A surface that mixes charged and greasy side chains poses an awkward problem: a binder must cover the hydrophobic parts while compensating every polar group it takes away from water. The site here, on a barstar (barnase inhibitor) domain-containing protein from an unclassified Olsenella, combined acidic residues, arginines and a few nonpolar side chains on a mostly helical surface.

Target sequence: MKKVELRESALGGPEELHALLARELGFPTYYGGNLSALADCLEELAAPTRITLEQDGSRRGDGSWFDRARAVIERSGIQNPTLEVVIHA

Starting minibinder, 71 residues: MRVSREQAERLYRRMRRRLPPGFRAAARDLVEALRESPASPEEIVEAVAFQHDFSPADEEKLREALEAVLA

Here is the predicted structure of the unmutated complex.
Amino acid sequence: MKKVELRESALGGPEELHALLARELGFPTYYGGNLSALADCLEELAAPTRITLEQDGSRRGDGSWFDRARAVIERSGIQNPTLEVVIHA
Amino acid sequence: MRVSREQAERLYRRMRRRLPPGFRAAARDLVEALRESPASPEEIVEAVAFQHDFSPADEEKLREALEAVLA
Repeated sequence: MKKVELRESALGGPEELHALLARELGFPTYYGGNLSALADCLEELAAPTRITLEQDGSRRGDGSWFDRARAVIERSGIQNPTLEVVIHA
Repeated sequence: MRVSREQAERLYRRMRRRLPPGFRAAARDLVEALRESPASPEEIVEAVAFQHDFSPADEEKLREALEAVLA
């Protein structure tokens, strides 16, 4: 099983989140680094994967990029049974 | 705009053929919004691009694909 941890407090912005996921999960080199590309890649994962999101409120704000990424990741975990999503908020 | 589920699926496939990989979720959301929202196509493109954190270049690709299938 692949395990990836996303900590809100450790990520400086959406670029770091996308780079981390692309590296750890082997997204294609043409990966666009947006939330549509993320959703598409997560829905195509074939190997057992757990993504853990650590959201402690240190960067919470209206329209937060982390909140939007979390929503996409959560939806992908519902749609793809090989993907388990764990939220620690 | 009122389109059937089959018409919406046709629009989605036409958009998908015009778009590079990684645009499936955005195209799906956009076509669904066209079925459900009174907003203009231009407003819907902007909203979907914002929701998916599109760059201006990616938003332009989405807009061009929609314009082509609605023309």

All structures and binding effects below came from computation, so none should be taken as an experimental measurement.

At the start, binder residues 22 to 26, where a loop entered helix 2, made backbone hydrogen bonds to the target's S36, A37 and D40. Binder residues 52 to 54 lay against the target's N34, L35 and S36. Salt bridges joined the binder's R24, D29 and D53 to the target's E44, R75 and R68, respectively. A script chose the replacements, applying each set to the best design so far, called the baseline.

## Design 1: G22R

G22R had a marked predicted consequence for complex formation: a large loss. The binder's loop glycine had hydrogen-bonded through its backbone to the target's S36 and A37, and with arginine there was no reliable bound structure. So close an approach may have left no room for a side chain.

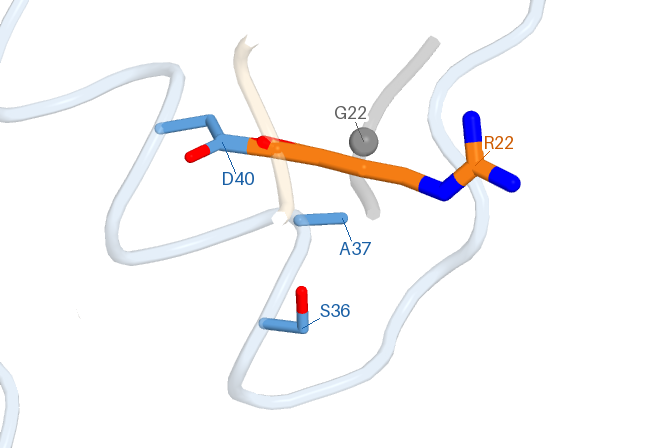
G22R beside target S36, A37 and D40, with the old side chain in gray, the new one in orange and target residues in blue. These views use one predicted model apiece and draw its polar contacts as dashes; the text counts only contacts that most of the models share.

## Design 2: H52F and S55T

Basically, H52F with S55T pushed predicted binding far downward. The binder's H52, in helix 3, had hydrogen-bonded to the backbone of target L35 and S36, while loop residue S55 had no lasting target contact. The variant could not be placed with confidence, and this design alone could not separate the two effects.

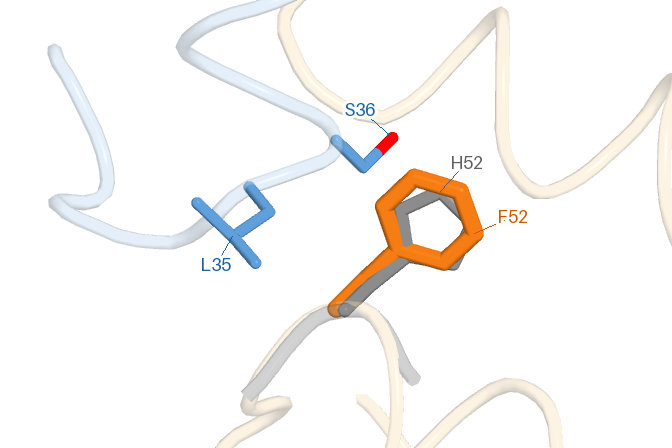
H52F laid onto the earlier design's pose, with target L35 and S36.

## Design 3: A25P

A25P on the binder left predicted binding far below the baseline. Early in helix 2, A25 had rested against target S36 and made a backbone hydrogen bond to target D40. Proline lacks the amide hydrogen needed for that bond, which probably helps explain why no convincing complex emerged.

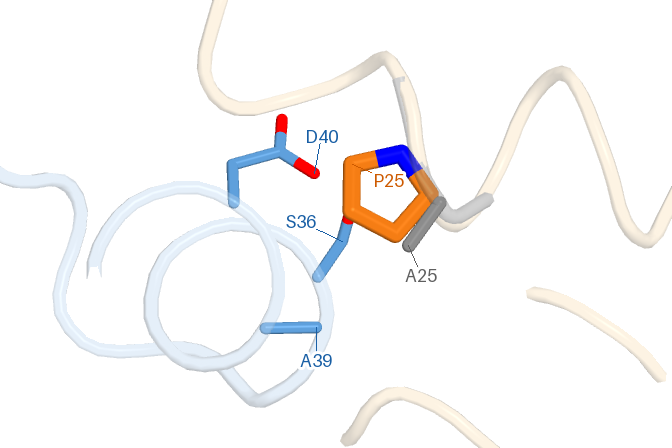
A25P laid onto the earlier design's pose, with target S36, A39 and D40.

## Design 4: M1P

The computed consequence of M1P for complex formation was a gain. Neither methionine nor proline at the binder's N-terminus touched the target consistently, so the contacts did not explain the result. M1P was carried forward into the new baseline.

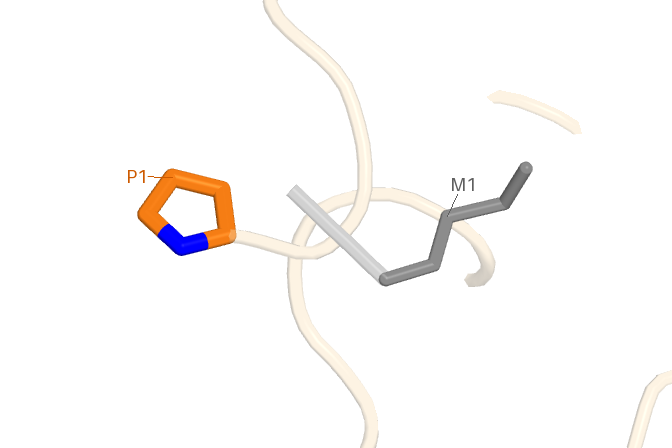
M1P, with the old binder laid onto the new pose and no target residue near enough to draw.

## Design 5: G22D

G22D drove expected binding sharply downward. The backbone bonds from binder G22 to target S36 and A37 gave way to an uncertain arrangement. Aspartate may have been repelled by target D40, but arginine had also fared badly, so a need for glycine's small size or flexibility was the simpler inference.

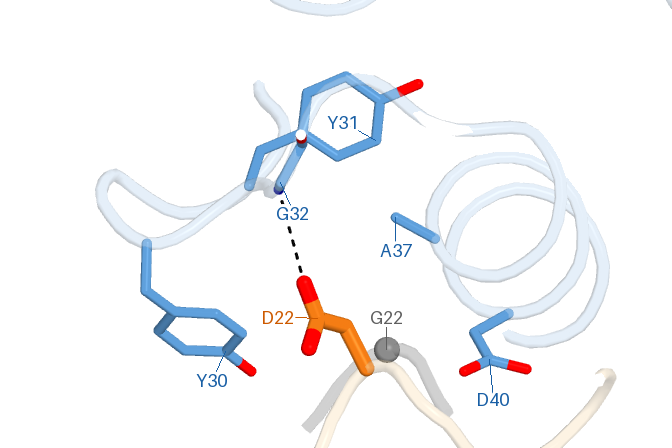
G22D with target Y30, Y31, G32, A37 and D40.

## Design 6: A25L and F50V

With A25L and F50V on the binder, modelled binding fell far below the baseline. L25 reached beyond target S36 to A39, V72 and R75, while position 50 in helix 3 only grazed target R68, before and after. The binder's H52 gained packing against target L35, and its D53 lost it. Leucine's wider reach may have meant crowding, although F50V could also have been responsible.

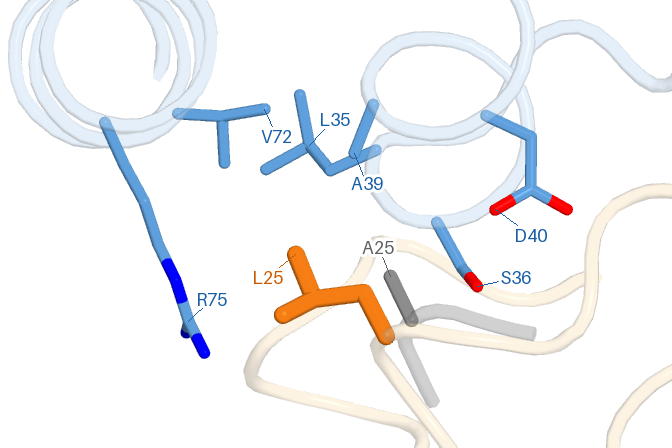
A25L with target L35, S36, A39, D40, V72 and R75.

## Design 7: P21F and F23Y

P21F and F23Y together brought a predicted gain in complex formation. In the binder loop, P21 had leaned on target Y30, whereas F21 lay against target D40, C41 and E44. Y23 kept the backbone bond to target D40, and binder R28 gained a salt bridge to target E43.

The broad ring at position 21 plausibly covered the surface beside the loop's hydrogen bonds better than proline had, but neither replacement was tested alone. Both entered the baseline.

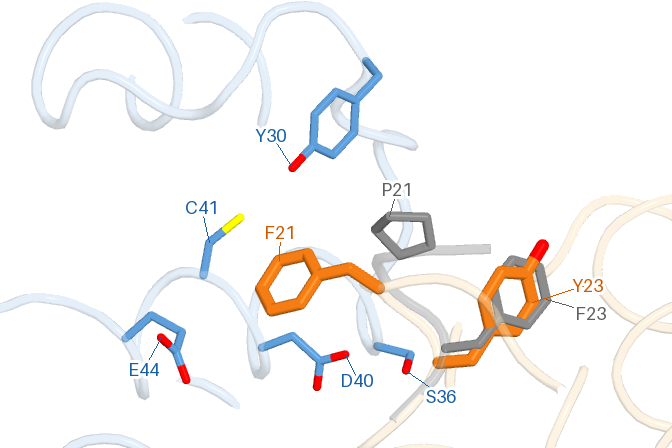
P21F and F23Y with target Y30, S36, D40, C41 and E44.

## Design 8: H52F

On its own, H52F pushed predicted binding upward. Phenylalanine gave up histidine's hydrogen bond to target S36, kept the backbone bond to L35, and nestled against the target's L35, S36 and V72. Binder F50 now pressed against target R68 and bonded to it through the backbone, while binder R28 lost its salt bridge.

A nonpolar ring probably suited the neighbouring leucine and valine, and H52F was kept. This cast suspicion on S55T in design 2, though the baseline had also changed since then.

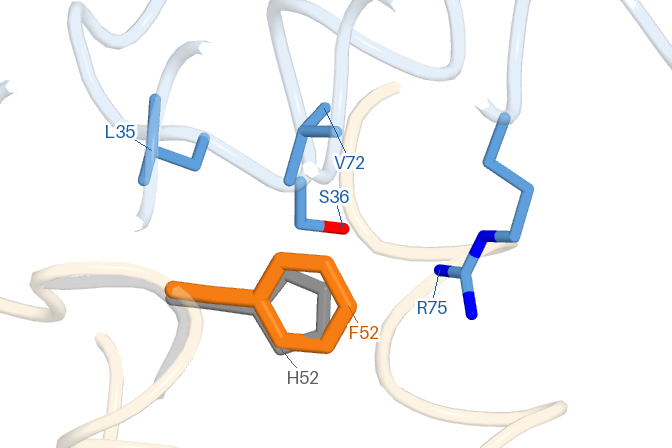
H52F with target L35, S36, V72 and R75.

## Design 9: F21W

F21W on the binder lowered computed binding relative to the baseline. Tryptophan left the target's D40, C41 and E44 for Y30, and binder G22 lost a backbone bond it had been making to target D40. The larger ring apparently did not fit where phenylalanine had sat.

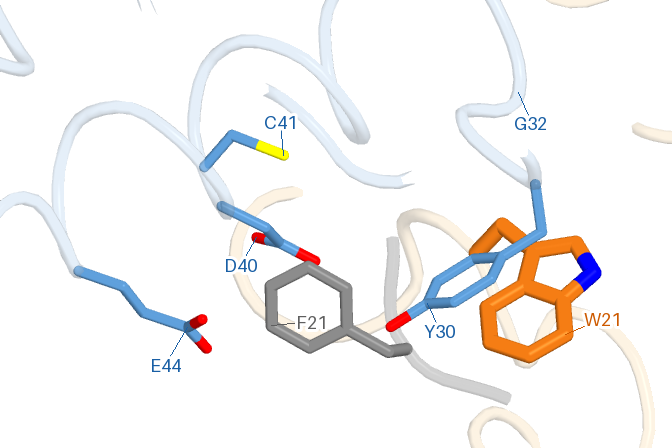
F21W with target Y30, G32, D40, C41 and E44.

## Design 10: F50Y and D53L

For F50Y with D53L, the predicted consequence was a large loss of binding. Both binder residues had engaged target R68, and D53, in a loop, had also touched target L35. No dependable pose remained. Leucine could not preserve the salt bridge, but its share of the damage was not isolated.

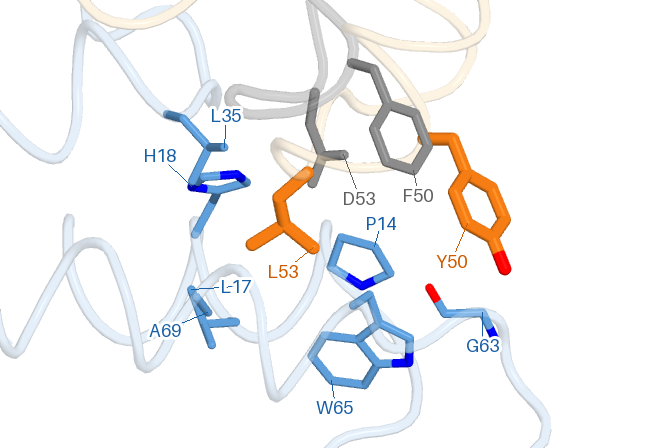
D53L and F50Y with target P14, L17, H18, L35, G63, W65 and A69.

## Design 11: Y23A and D29E

Basically, Y23A and D29E moved modelled binding downward. Binder A23 still made the backbone bond to target D40, and E29 in helix 2 still paired with target R75, so the contacts offered no explanation. The missing ring may have supported the loop, or the longer acid may have been costlier to hold still.

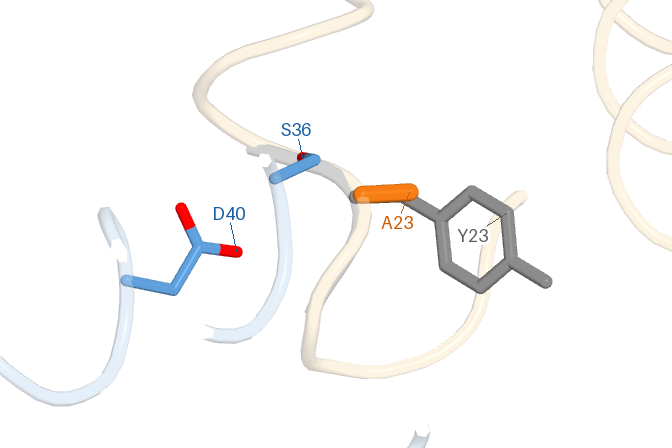
Y23A with target S36 and D40.

## Design 12: A25K and D29G

A25K and D29G on the binder put expected binding far under the baseline. A long, charged side chain replaced the methyl group against target S36, and glycine removed the acid that had paired with target R75. Glycine may also have loosened helix 2. Either replacement could have accounted for the lack of a trustworthy complex.

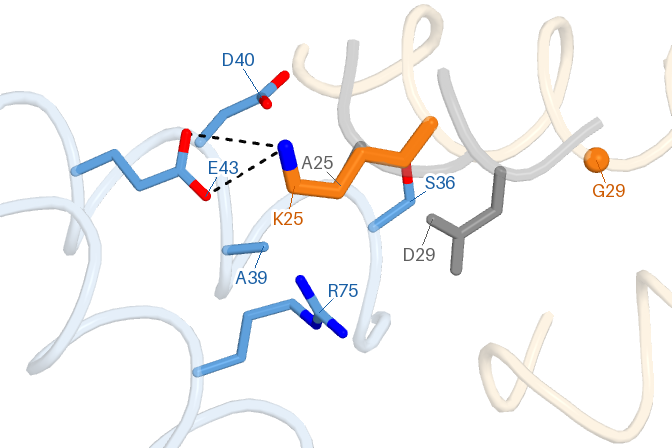
A25K and D29G with target S36, A39, D40, E43 and R75.

## Design 13: D58T

D58T carried a heavy predicted cost for complex formation. From binder helix 4, D58 had hydrogen-bonded to target N34, and the threonine variant had no well-defined placement. Neutral, branched threonine presumably could not match the carboxylate's reach or charge.

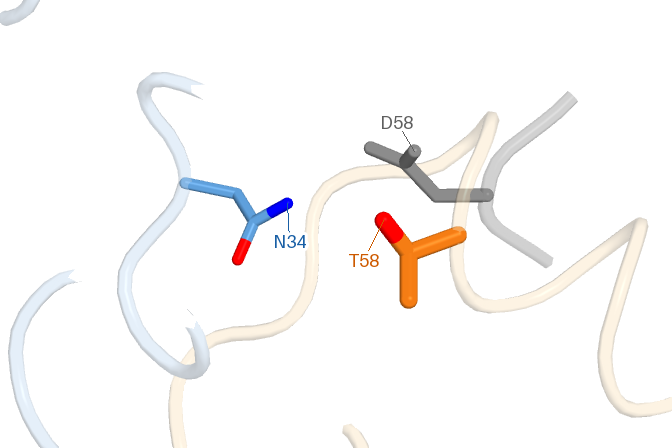
D58T laid onto the earlier design's pose, with target N34.

## Design 14: G22E and F52W

G22E with F52W sent computed binding steeply downward. Binder G22 had bonded to target S36, A37 and D40, and F52 had sat against target L35, S36 and V72; afterwards the docking was uncertain. Earlier results made the loss of glycine a likely cause, leaving tryptophan's own effect unknown.

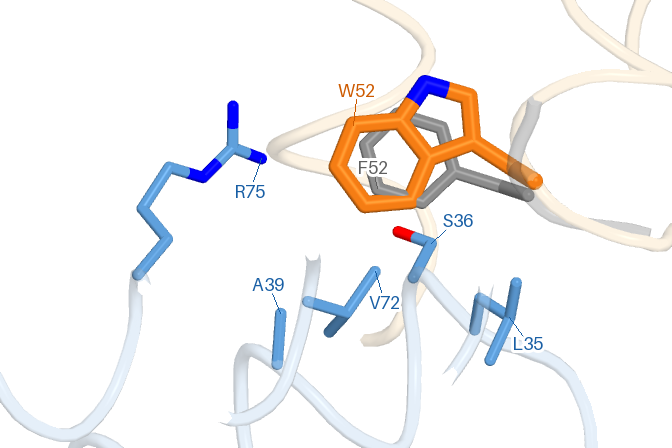
F52W with target L35, S36, A39, V72 and R75.

## Design 15: A25L and A26K

With A25L and A26K on the binder, predicted binding dropped far beneath the baseline. These helix 2 alanines had made backbone bonds to target D40 and S36, respectively, and no credible pose survived their replacement. Added bulk probably held the helix too far from those partners.

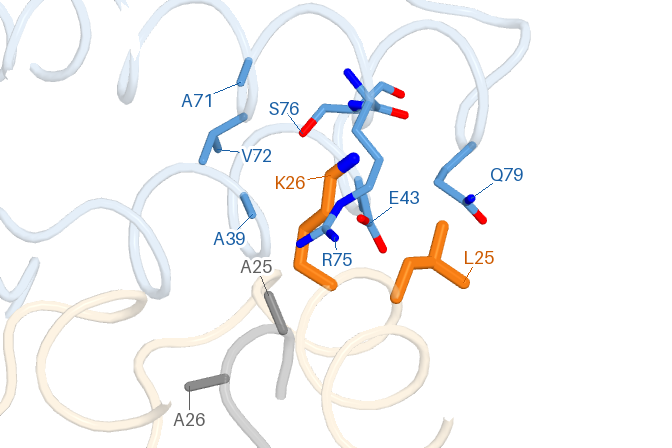
A25L and A26K laid onto the earlier design's pose, with target A39, E43, A71, V72, R75, S76 and Q79.

## Design 16: F54N

The modelled consequence of F54N for complex formation was a large loss. The binder's loop phenylalanine had covered target N34 and S36, and the variant could not be positioned reliably. Although those partners were polar, a small amide seemed a poor substitute for the ring's broad surface.

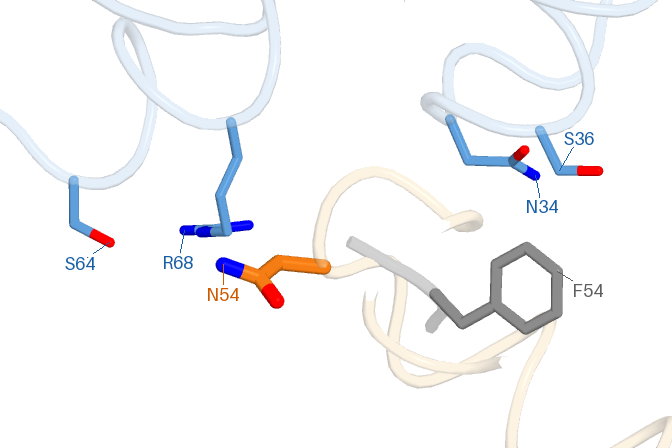
F54N laid onto the earlier design's pose, with target N34, S36, S64 and R68.

## Design 17: F52L

Basically, F52L moved predicted binding neither up nor down. Leucine kept the backbone bond and packing with target L35 but no longer lay against S36 or V72. Hydrophobic contact with L35 may therefore have been what mattered most here. The baseline retained F52.

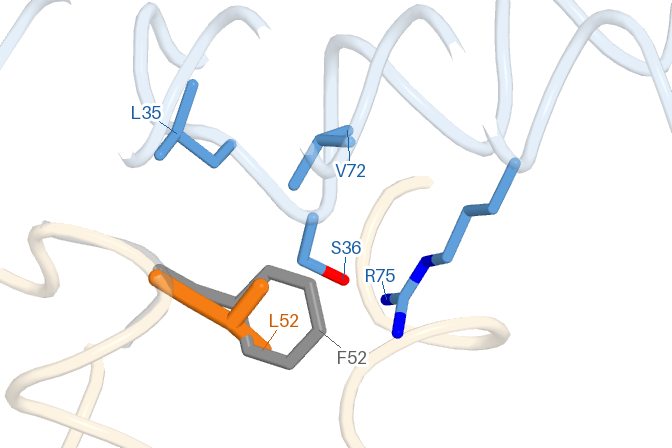
F52L with target L35, S36, V72 and R75.

## Design 18: F50Y

F50Y alone on the binder left expected binding far below the baseline. F50 had rested on target R68 and bonded to it through the backbone, yet adding a hydroxyl left no secure pose. That group may have clashed or been buried without a partner. This replacement could by itself have explained design 10.

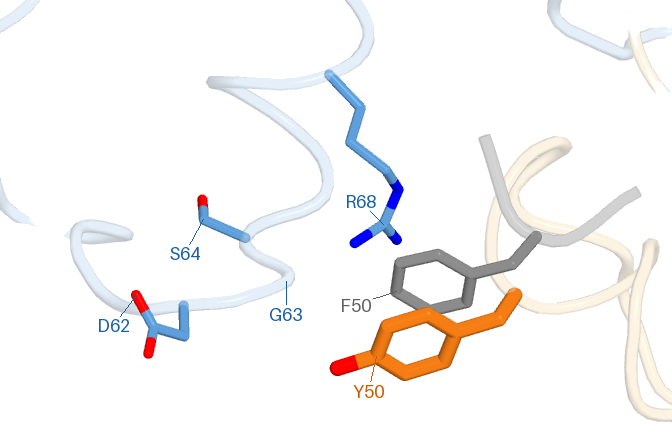
F50Y with target D62, G63, S64 and R68.

## Design 19: A25S

A25S made essentially no difference to predicted complex formation. Serine lost alanine's packing against target S36, kept the backbone bond to target D40 and added a side-chain hydrogen bond to it. The exchange apparently balanced out, consistent with a position suited to small residues. A25 stayed.

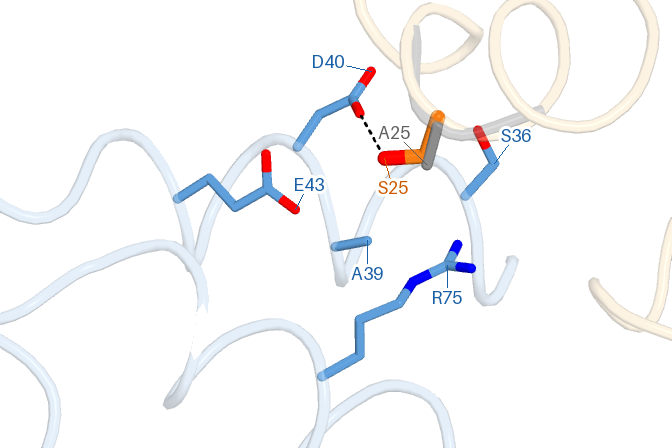
A25S with target S36, A39, D40, E43 and R75.

## The resulting binder

The best overall was design 8, carrying M1P, P21F, F23Y and H52F. Its predicted binding was far better than that of the starting binder, and its interface was modelled with confidence.

Final sequence: PRVSREQAERLYRRMRRRLPFGYRAAARDLVEALRESPASPEEIVEAVAFQFDFSPADEEKLREALEAVLA

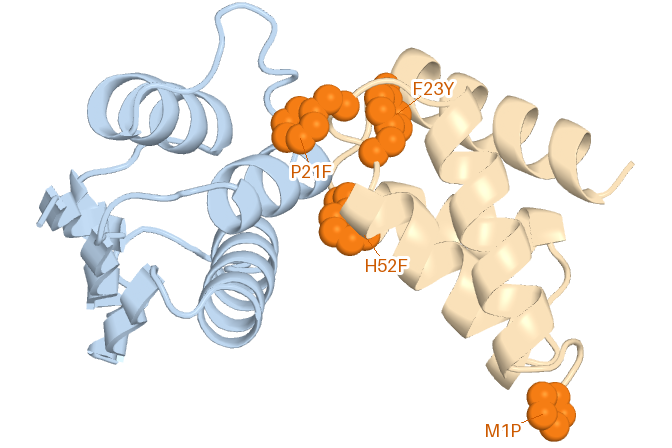
The whole final complex, with the target in pale blue, the binder in pale orange and side chains that differ from the start as orange spheres.

The predictions favored a binder that brought the backbone of residues 22 to 26 close to the target's S36, A37 and D40. That meant glycine at 22 and a small residue, alanine or serine, at 25. Alongside them, phenylalanine at 21 with tyrosine at 23 did best.

In the binder's other contact region, they favored phenylalanine or leucine at 52 against target L35, phenylalanine at 50 and 54, and aspartate at 58 facing target N34. The best design also kept the salt bridges from binder R24, D29 and D53 to target E44, R75 and R68, though none was tested in isolation.

The changes to avoid, according to the predictions, were charged side chains at binder position 22, proline and probably bulky residues at 25, tryptophan at 21, tyrosine at 50, asparagine at 54 and threonine at 58.